# Side-chain swaps in a minibinder for 4-carboxymuconolactone decarboxylase

The target was 4-carboxymuconolactone decarboxylase from Actinomycetes.

Target sequence: MTDQTEQTDQTEQIHQGEQRRQVGGGRRAIGDVAPKLAELTDDVLFDDVWNRPGLAARDRSLVTVAALVAGGDADQLRFHLDHARKNGVTETELIEAITHLAFYAGWPKAMTAVTVAQQVFAG

Starting binder sequence: SRSKVRSIISRVFRAVRAQLSQKLKPLAYEAQQRALAKFKGDDPKGLLEKLRKYFKKKAKKATDKKEKMIYKLAAKAAKKLKKAQ

Folding the sequences together gives this model.
């Protein structure tokens, strides 16, 4: 096999990057395996529920992080700690929220959440 | 189908929100819901062109500055997505 098949057309890479940005994050992550879940994630969860005006996106992030800390869902917590920062929640506020939750969700859940937060904040 | 119509409209407004600051993103919600209600029974084929025309008309009629901006962005997004097909 020649190395010519490994060379990437910069125009194709740029064009594919633009197409990926138009496709939602759920479809990018799980669309091949779980297309219906990906559709609901993108079109209903993020494009509808998260954009409803009755609760600000920042507050939705704090609620979501709290649920994931309490449930012990470290992989989804990683995504939602980053998403919360994009919605204007500070790293200090996220640590305060986790500290608070130690008393309501349990100490081991809070310790796991701090570990995930350290990884997300390090970058 | 209804899920395909929803997906197309969601793609348009995802592109609209990408052009907005975080503070302004919620302003697109009502416009998105109005479009969903208006086109829920439509054929997905050709929907982007129908949406483009609908959003241009809404932008012309809008008197609120932010509402007008939202519909202008939605028309532009529908045009861009149609060209990408």
């Amino acid at each position: 096999m020649t190395d010519q098949t490994e060379q990437t057309d910069q125009t194709e890479q740029i064009h594919q990057g633009e197409q990926r940005r138009q496709v939602g994050g759920g479809r990018r992550a799980i669309g091949d395996v779980a297309p219906k879940l990906a559709e609901l994630t993108d079109d209903v969860l993020f494009d509808d529920v998260w954009n409803r005006p009755g609760l600000a996106a920042r507050d939705r992030s704090l609620v979501t992080v709290a649920a994931l800390v309490a449930g012990g869902d470290a992989d989804q917590l990683r995504f939602h700690l980053d998403h919360a920062r994009k919605n204007g929640v500070t790293e200090t506020e996220l640590i305060e929220a986790i500290t608070h939750l130690a008393f309501y969700a349990g100490w081991p859940k809070a310790m796991t959440a701090v570990t995930v937060a350290q990884q997300v904040f390090a970058g | 189908s209804r899920s395909k119509v929803r997906s197309i409209i969601s793609r348009v407004f995802r592109a609209v929100r990408a052009q907005l600051s975080q503070k302004l993103k919620p302003l697109a919600y009502e416009a998105q819901q109005r479009a969903l209600a208006k086109f829920k029974g439509d054929d997905p084929k050709g929907l982007l062109e129908k949406l483009r025309k609908y959003f241009k008309k809404k932008a012309k009629k809008a008197t609120d500055k932010k509402e007008k901006m939202i519909y202008k962005l939605a028309a532009k997004a529908a045009k861009k997505l149609k060209k990408a097909q």

Every structure and binding outcome described here was predicted computationally, not measured.

## 1. Arg17Asp

Arg17Asp ranked far lower than the starting design, which served as the baseline. In the binder's first helix, Arg17 had lain against the target's Asp47 and Asn51 and formed a salt bridge with Asp47. With aspartate there, the binder could no longer be placed reliably on the target. The swap probably turned an attraction into a repulsion by putting one carboxylate near another, and it was dropped.

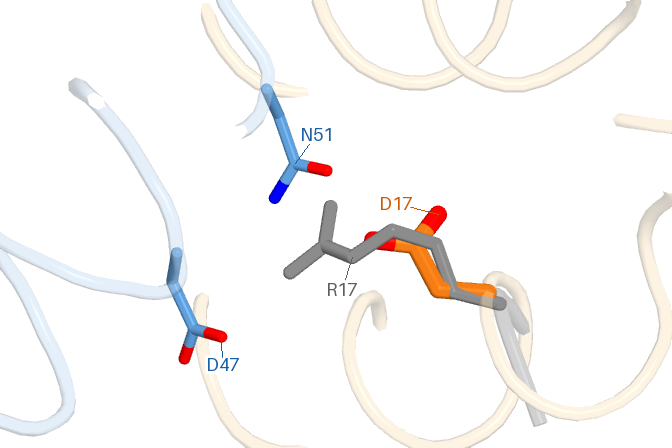
Arg17Asp laid onto the earlier pose near target Asp47 and Asn51, with the old side chain in gray, the new one in orange and target residues in blue. Here and below, any dashes link polar atoms that lie close in one sampled model; the text goes by what most predictions agree on, which may be fewer bonds.

## 2. Tyr29Asp

Tyr29Asp was predicted to be very harmful. From the binder's second helix, Tyr29 had hydrogen-bonded to the target's Asp48 and Arg52 while resting against those two residues, Asn51 and Pro53. The variant had no well-defined binding mode. Tyrosine offers a broad ring and a polar tip in one side chain, whereas aspartate is likely too short to cover this patch and would bring negative charge toward Asp48. The baseline kept its tyrosine.

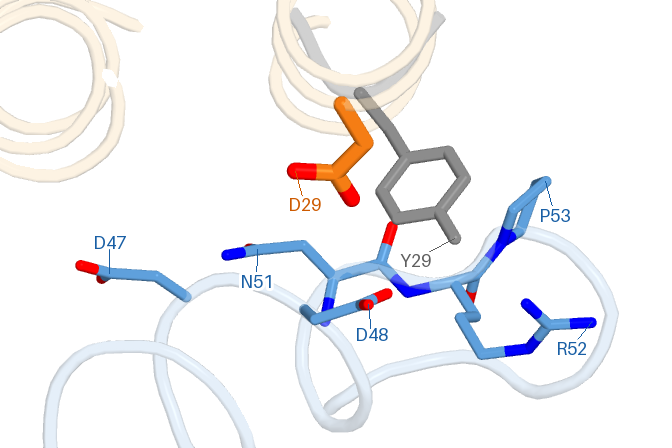
Tyr29Asp superposed on the earlier pose, with target Asp47, Asp48, Asn51, Arg52 and Pro53.

## 3. Ala15Thr + Arg17Met

Ala15Thr + Arg17Met was superior by the score and became the baseline. Both positions lie in the binder's first helix. Ala15 had made no consistent contact, and the threonine only grazed the target's Gln22. Met17 gave up the salt bridge to target Asp47 but still leaned on Asn51. Elsewhere, the binder's Arg14 settled against Asp47 and its Pro26 against target Pro53.

The salt bridge from position 17 was therefore dispensable in this setting. Methionine is long and flexible enough to keep some of arginine's packing without the charge that aspartate had introduced. Because the swaps came together, however, neither could be credited with the gain.

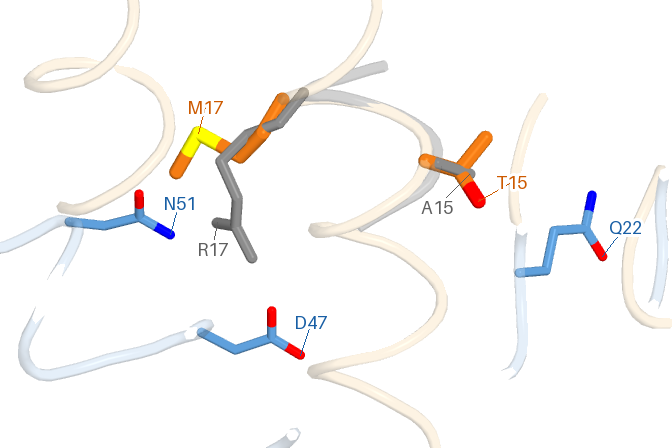
Arg17Met and Ala15Thr shown with target Gln22, Asp47 and Asn51.

## 4. Arg6Ser

Arg6Ser was markedly inferior by the score. Near the start of the binder's first helix, Arg6 had formed a salt bridge with the target's Glu39 and laid its side chain against Val44, although it also sat close to the positive Lys36. With serine, the predicted placement became unreliable. Any relief from removing a charge near Lys36 was apparently outweighed by losing both the ion pair and the reach to Val44. Arg6 stayed.

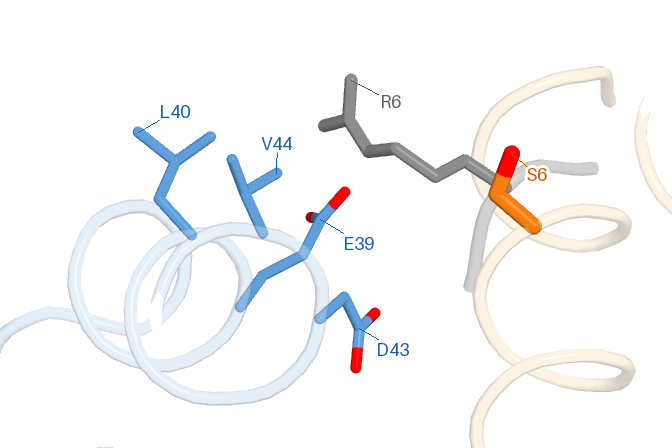
Arg6Ser beside target Glu39, Leu40, Asp43 and Val44.

## 5. Arg6His + Arg14Phe

The double swap Arg6His + Arg14Phe ranked far below the baseline and was discarded. Besides the contacts of Arg6 with target Glu39 and Val44, it put a whole network in the middle of the first helix at stake. The binder's Arg14 had formed salt bridges with target Asp43 and Asp47, hydrogen-bonded to the backbone of Gln22 and Val23, and rested on Gly24, despite the like charge of Arg27 nearby.

No dependable pose emerged. Histidine is shorter than arginine and mostly neutral, and phenylalanine can supply neither salt bridges nor side-chain hydrogen bonds. Either swap might have been enough to cause the loss.

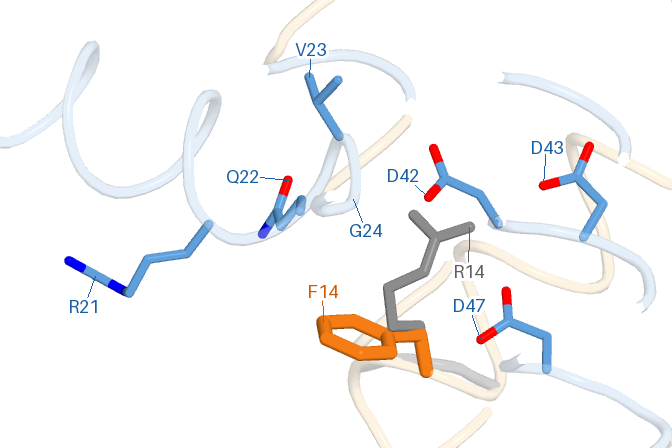
Arg14Phe laid onto the earlier pose among target Arg21, Gln22, Val23, Gly24, Asp42, Asp43 and Asp47.

## 6. Gln32Arg

Gln32Arg was predicted to be very helpful, and the variant took over as the baseline. In the binder's second helix, Gln32 had only brushed the target's Asp47. The arginine lay along Asp47 and reached the backbone of Asp43 with a hydrogen bond. The binder's Thr15 also drew closer to target Gln22.

Some contacts were given up: the binder's Arg11 lost a hydrogen bond to the Gln22 backbone, Arg14 no longer lay against Asp47, and Pro26 left Pro53. The long, positive side chain plausibly suited this acidic stretch well enough to outweigh them, although the modelled interaction was a backbone hydrogen bond and not a salt bridge.

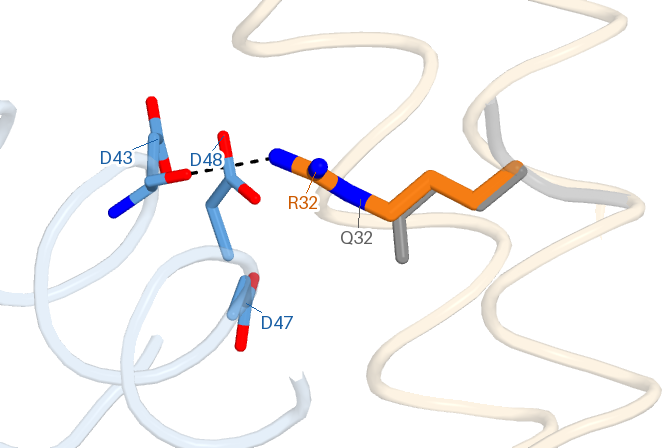
Gln32Arg with target Asp43, Asp47 and Asp48, the old binder laid onto the new pose.

## 7. Arg14Glu + Gln19Tyr

By the score, Arg14Glu + Gln19Tyr was far inferior. The binder's Gln19, in the first helix, had no regular partner on the target, whereas Arg14 tied the loop around target Gln22 to the helix bearing Asp43 and Asp47. The variant could not be docked with any certainty. Glutamate at position 14 would face two aspartates and could not donate hydrogen bonds to the loop backbone, making it the likelier cause, though the tyrosine was not tested alone. Neither swap was kept.

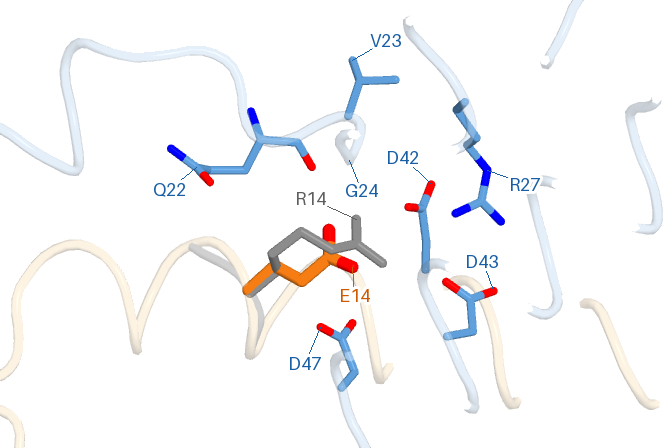
Arg14Glu superposed on the earlier pose, with target Gln22, Val23, Gly24, Arg27, Asp42, Asp43 and Asp47.

## 8. Ser7Lys

Ser7Lys ranked much lower than the baseline. The small hydroxyl of Ser7, in the binder's first helix, had hydrogen-bonded to both Arg27 and Asp43 of the target. Lysine made neither bond and instead pressed against Arg27, bringing two positive charges together.

The pose shifted. The binder's Arg32 picked up a contact with target Asp48, but Arg14 lost its hydrogen bonds to the backbone of Gln22 and Val23, and Thr15 came away from Gln22. Extra bulk and charge at this spot seemed to unsettle the neighbouring loop contacts, so serine was retained.

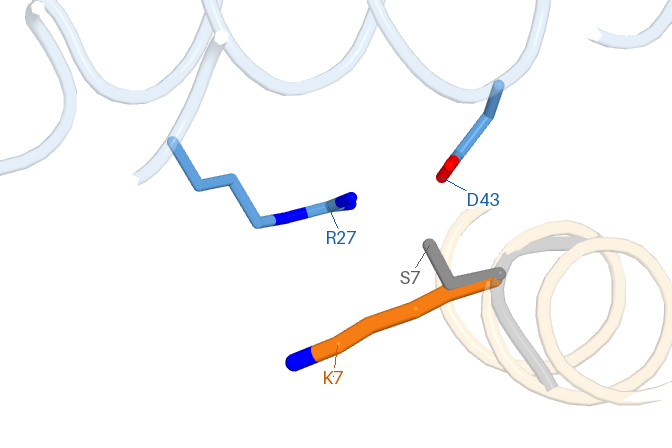
Ser7Lys with target Arg27 and Asp43, the old binder laid onto the new pose.

## 9. Ser3Lys

Ser3Lys was predicted to be harmful and was not carried forward. At the tip of the binder's first helix, Ser3 had made only glancing contact with the target's Lys36 and Glu39. Lysine might in principle have paired with Glu39, but in the model it sat near Lys36 and formed no salt bridge. Repulsion between the two lysines was a reasonable explanation.

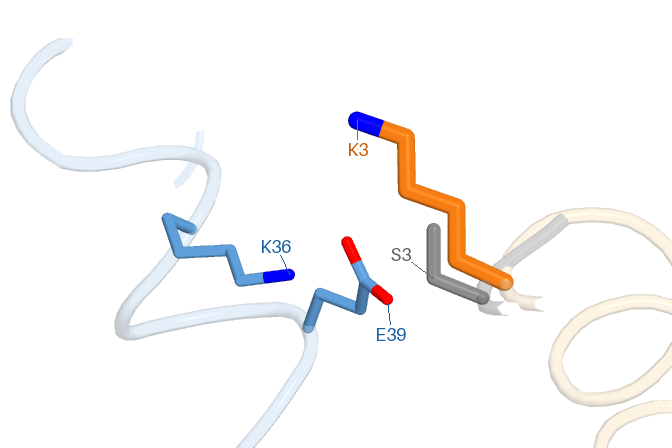
Ser3Lys next to target Lys36 and Glu39.

## 10. Gln33Asn

Shortening a side chain in the binder's second helix with Gln33Asn gave a far lower rank. Gln33 had scarcely reached the target's Asp48, yet with asparagine the binder had no trustworthy pose. The contacts did not explain so large an effect. Asparagine is less favorable in helices than glutamine and might have disturbed the segment carrying the binder's Tyr29 and Arg32, but that was conjecture. The baseline was unchanged.

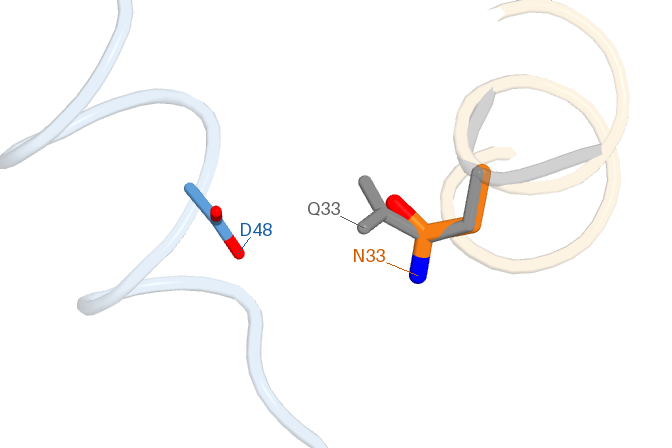
Gln33Asn laid onto the earlier pose near target Asp48.

## 11. Gln19Ala + Arg32Lys

Gln19Ala + Arg32Lys was predicted to be strongly harmful. The binder's position 19 had no consistent target contact before or after the swap. At position 32, lysine hydrogen-bonded to the backbone of target Asp47, replacing arginine's bond to the Asp43 backbone and its packing along Asp47. The binder's Pro26 regained target Pro53, but Arg14 came off Gly24 and Thr15 came off Gln22.

The charge was conserved, which suggested that arginine's reach and flat guanidinium group mattered, although a contribution from the alanine could not be excluded. Both swaps were set aside.

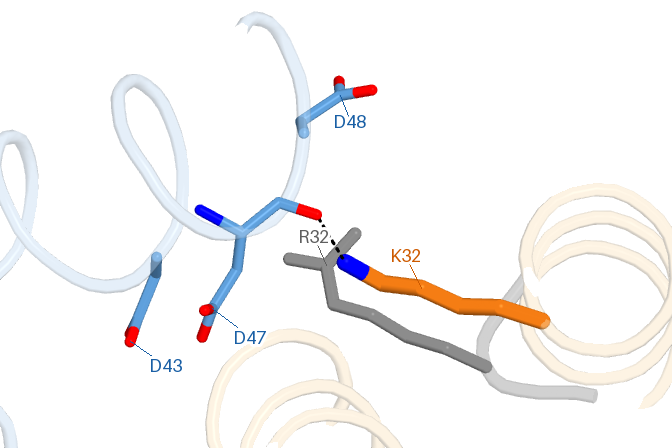
Arg32Lys with target Asp43, Asp47 and Asp48.

## 12. Met17Arg + Arg32Lys

Met17Arg + Arg32Lys also ranked far lower, leaving the baseline in place. The restored Arg17 touched the target's Asn51, as methionine had, and added a hydrogen bond to it, but did not recover its original salt bridge with Asp47. Lys32 again bonded to the backbone of Asp47 instead of Asp43, and the binder's Arg14 again lost contact with target Gly24.

Two variants sharing Lys32 had now shown the same rearrangement and a large drop. That strengthened the case for arginine at this position without isolating it, since each carried a second swap.

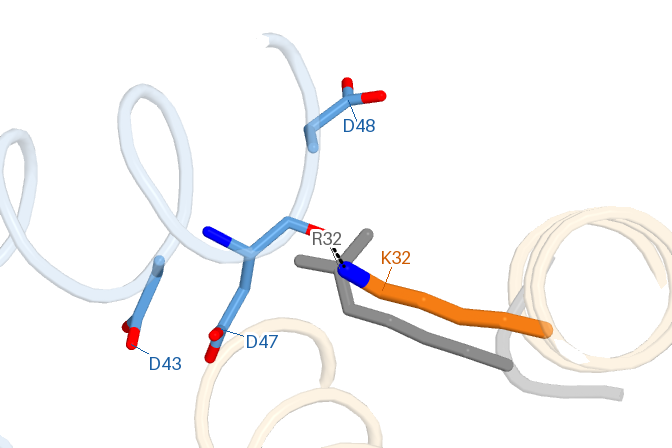
Arg32Lys in this variant, beside target Asp43, Asp47 and Asp48.

## 13. Gln22Asn

Gln22Asn was predicted to be harmless, ranking about level with the baseline. The binder's own Gln22, in its second helix, had only skimmed the target's Ala57 and Asn87, and the shorter asparagine had no lasting contact at all. These peripheral contacts apparently contributed little. With nothing gained, the swap was not adopted.

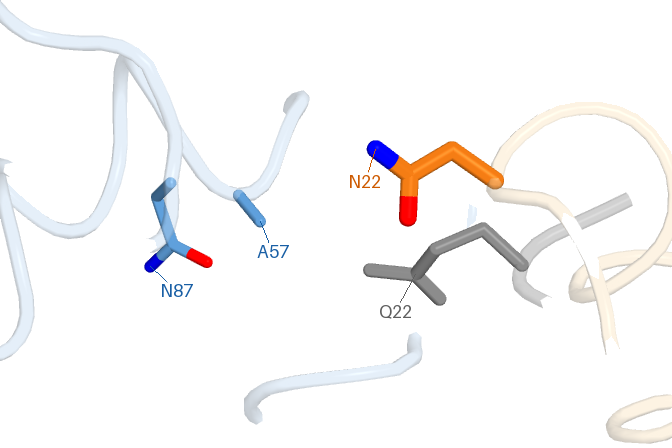
The binder's Gln22Asn swap with target Ala57 and Asn87.

## 14. Arg11Leu

Arg11Leu left the ranking essentially unchanged. In the binder's first helix, Arg11 had been making only faint contact with Gln22 and Val23 in the target's loop, and leucine sat more closely against that Gln22. The arginine thus seemed to offer little net benefit, and modest nonpolar packing offered no more. The baseline kept Arg11.

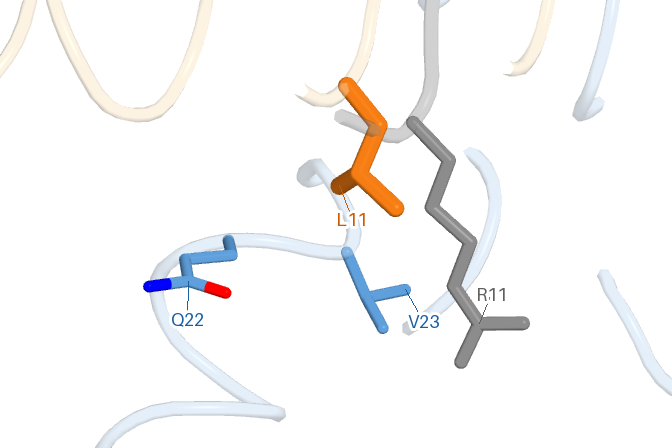
Arg11Leu near target Gln22 and Val23.

## 15. Arg11Glu

Arg11Glu ranked higher and became the baseline. Where arginine had brushed the target's Gln22 and Val23, glutamate lay against Arg21 and formed a salt bridge with it. Neighbouring contacts adjusted too. The binder's Thr15 traded its packing against target Gln22 for a hydrogen bond to that residue's backbone and a contact with target Gln19, while the binder's Ala18 moved against Gln22.

Since leucine had made no real difference, simply removing the positive charge was unlikely to explain the gain. The more probable cause was the opposite charge, which gave this arginine-bearing loop a partner.

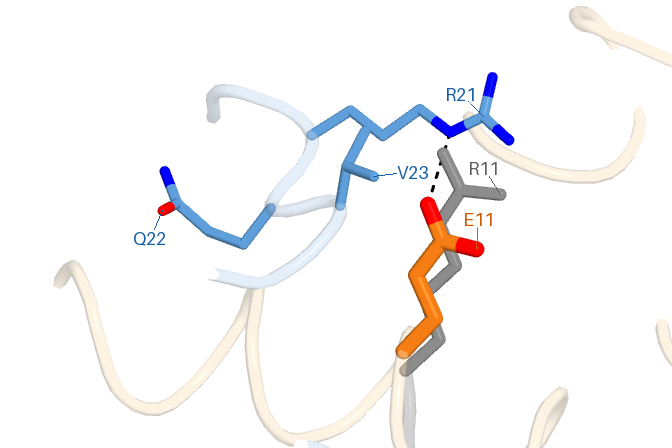
Arg11Glu with target Arg21, Gln22 and Val23.

## 16. Glu11Tyr + Lys76Val

Glu11Tyr + Lys76Val was inferior by the score and was not kept. Tyrosine rested on the target's Gln22 and Val23 but had no salt bridge to Arg21. In the binder's fourth helix, Lys76 had lain against target Gln16 and Gln19, and the shorter valine held neither.

The pose moved, with the binder's Thr15 losing its contacts to target Gln19 and the Gln22 backbone, and Arg6 losing its contact with Asp43. Both swaps removed a hold on the same target loop, so their effects could not be separated.

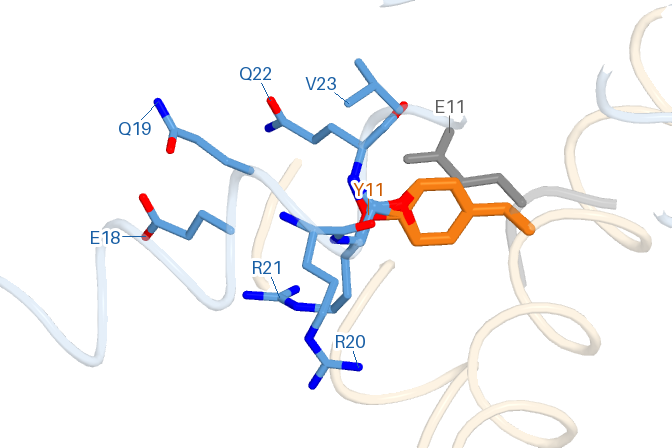
Glu11Tyr among target Glu18, Gln19, Arg20, Arg21, Gln22 and Val23.

## The final design

The best design came from variant 15 and carried Arg11Glu + Ala15Thr + Arg17Met + Gln32Arg. It ranked far higher than the starting design, and its interface was predicted with confidence.

Final binder sequence: SRSKVRSIISEVFRTVMAQLSQKLKPLAYEARQRALAKFKGDDPKGLLEKLRKYFKKKAKKATDKKEKMIYKLAAKAAKKLKKAQ

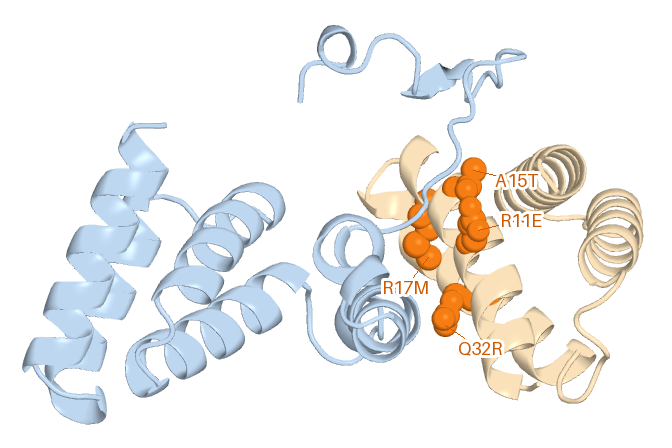
The whole final complex, with the target in pale blue, the binder in pale orange and the side chains that differ from the start as orange spheres.

## What the predictions favor

Against the target's acidic helical surface, from Glu39 to Asp48, the predictions favored arginines at binder positions 6, 14 and 32. Arg6 paired with Glu39, Arg14 linked Asp43 and Asp47 to the neighbouring loop, and Arg32 reached the Asp43 backbone. Lysine did not appear to substitute at position 32, although it, like the replacements at 14, was only tested alongside other swaps. Position 7 suited a small hydrogen-bonding serine, and position 29 a tyrosine spanning target Asp48 to Pro53.

Along the target's loop, the predictions favored an acid at binder position 11 to meet Arg21. Thr15 and Lys76 also touched this loop, and Met17 rested on target Asn51, but their individual contributions remained unresolved.

The changes to avoid were acids facing the target's aspartates, as at binder positions 17 and 29 and probably 14, and lysines at 3 or 7, beside target Lys36 and Arg27. Shortening the binder's Arg6 or Gln33 was also strongly disfavored, the latter for no clear reason. Overall, the predictions favored matching charge to each local patch of the target, with a side chain of the right length to reach its partner.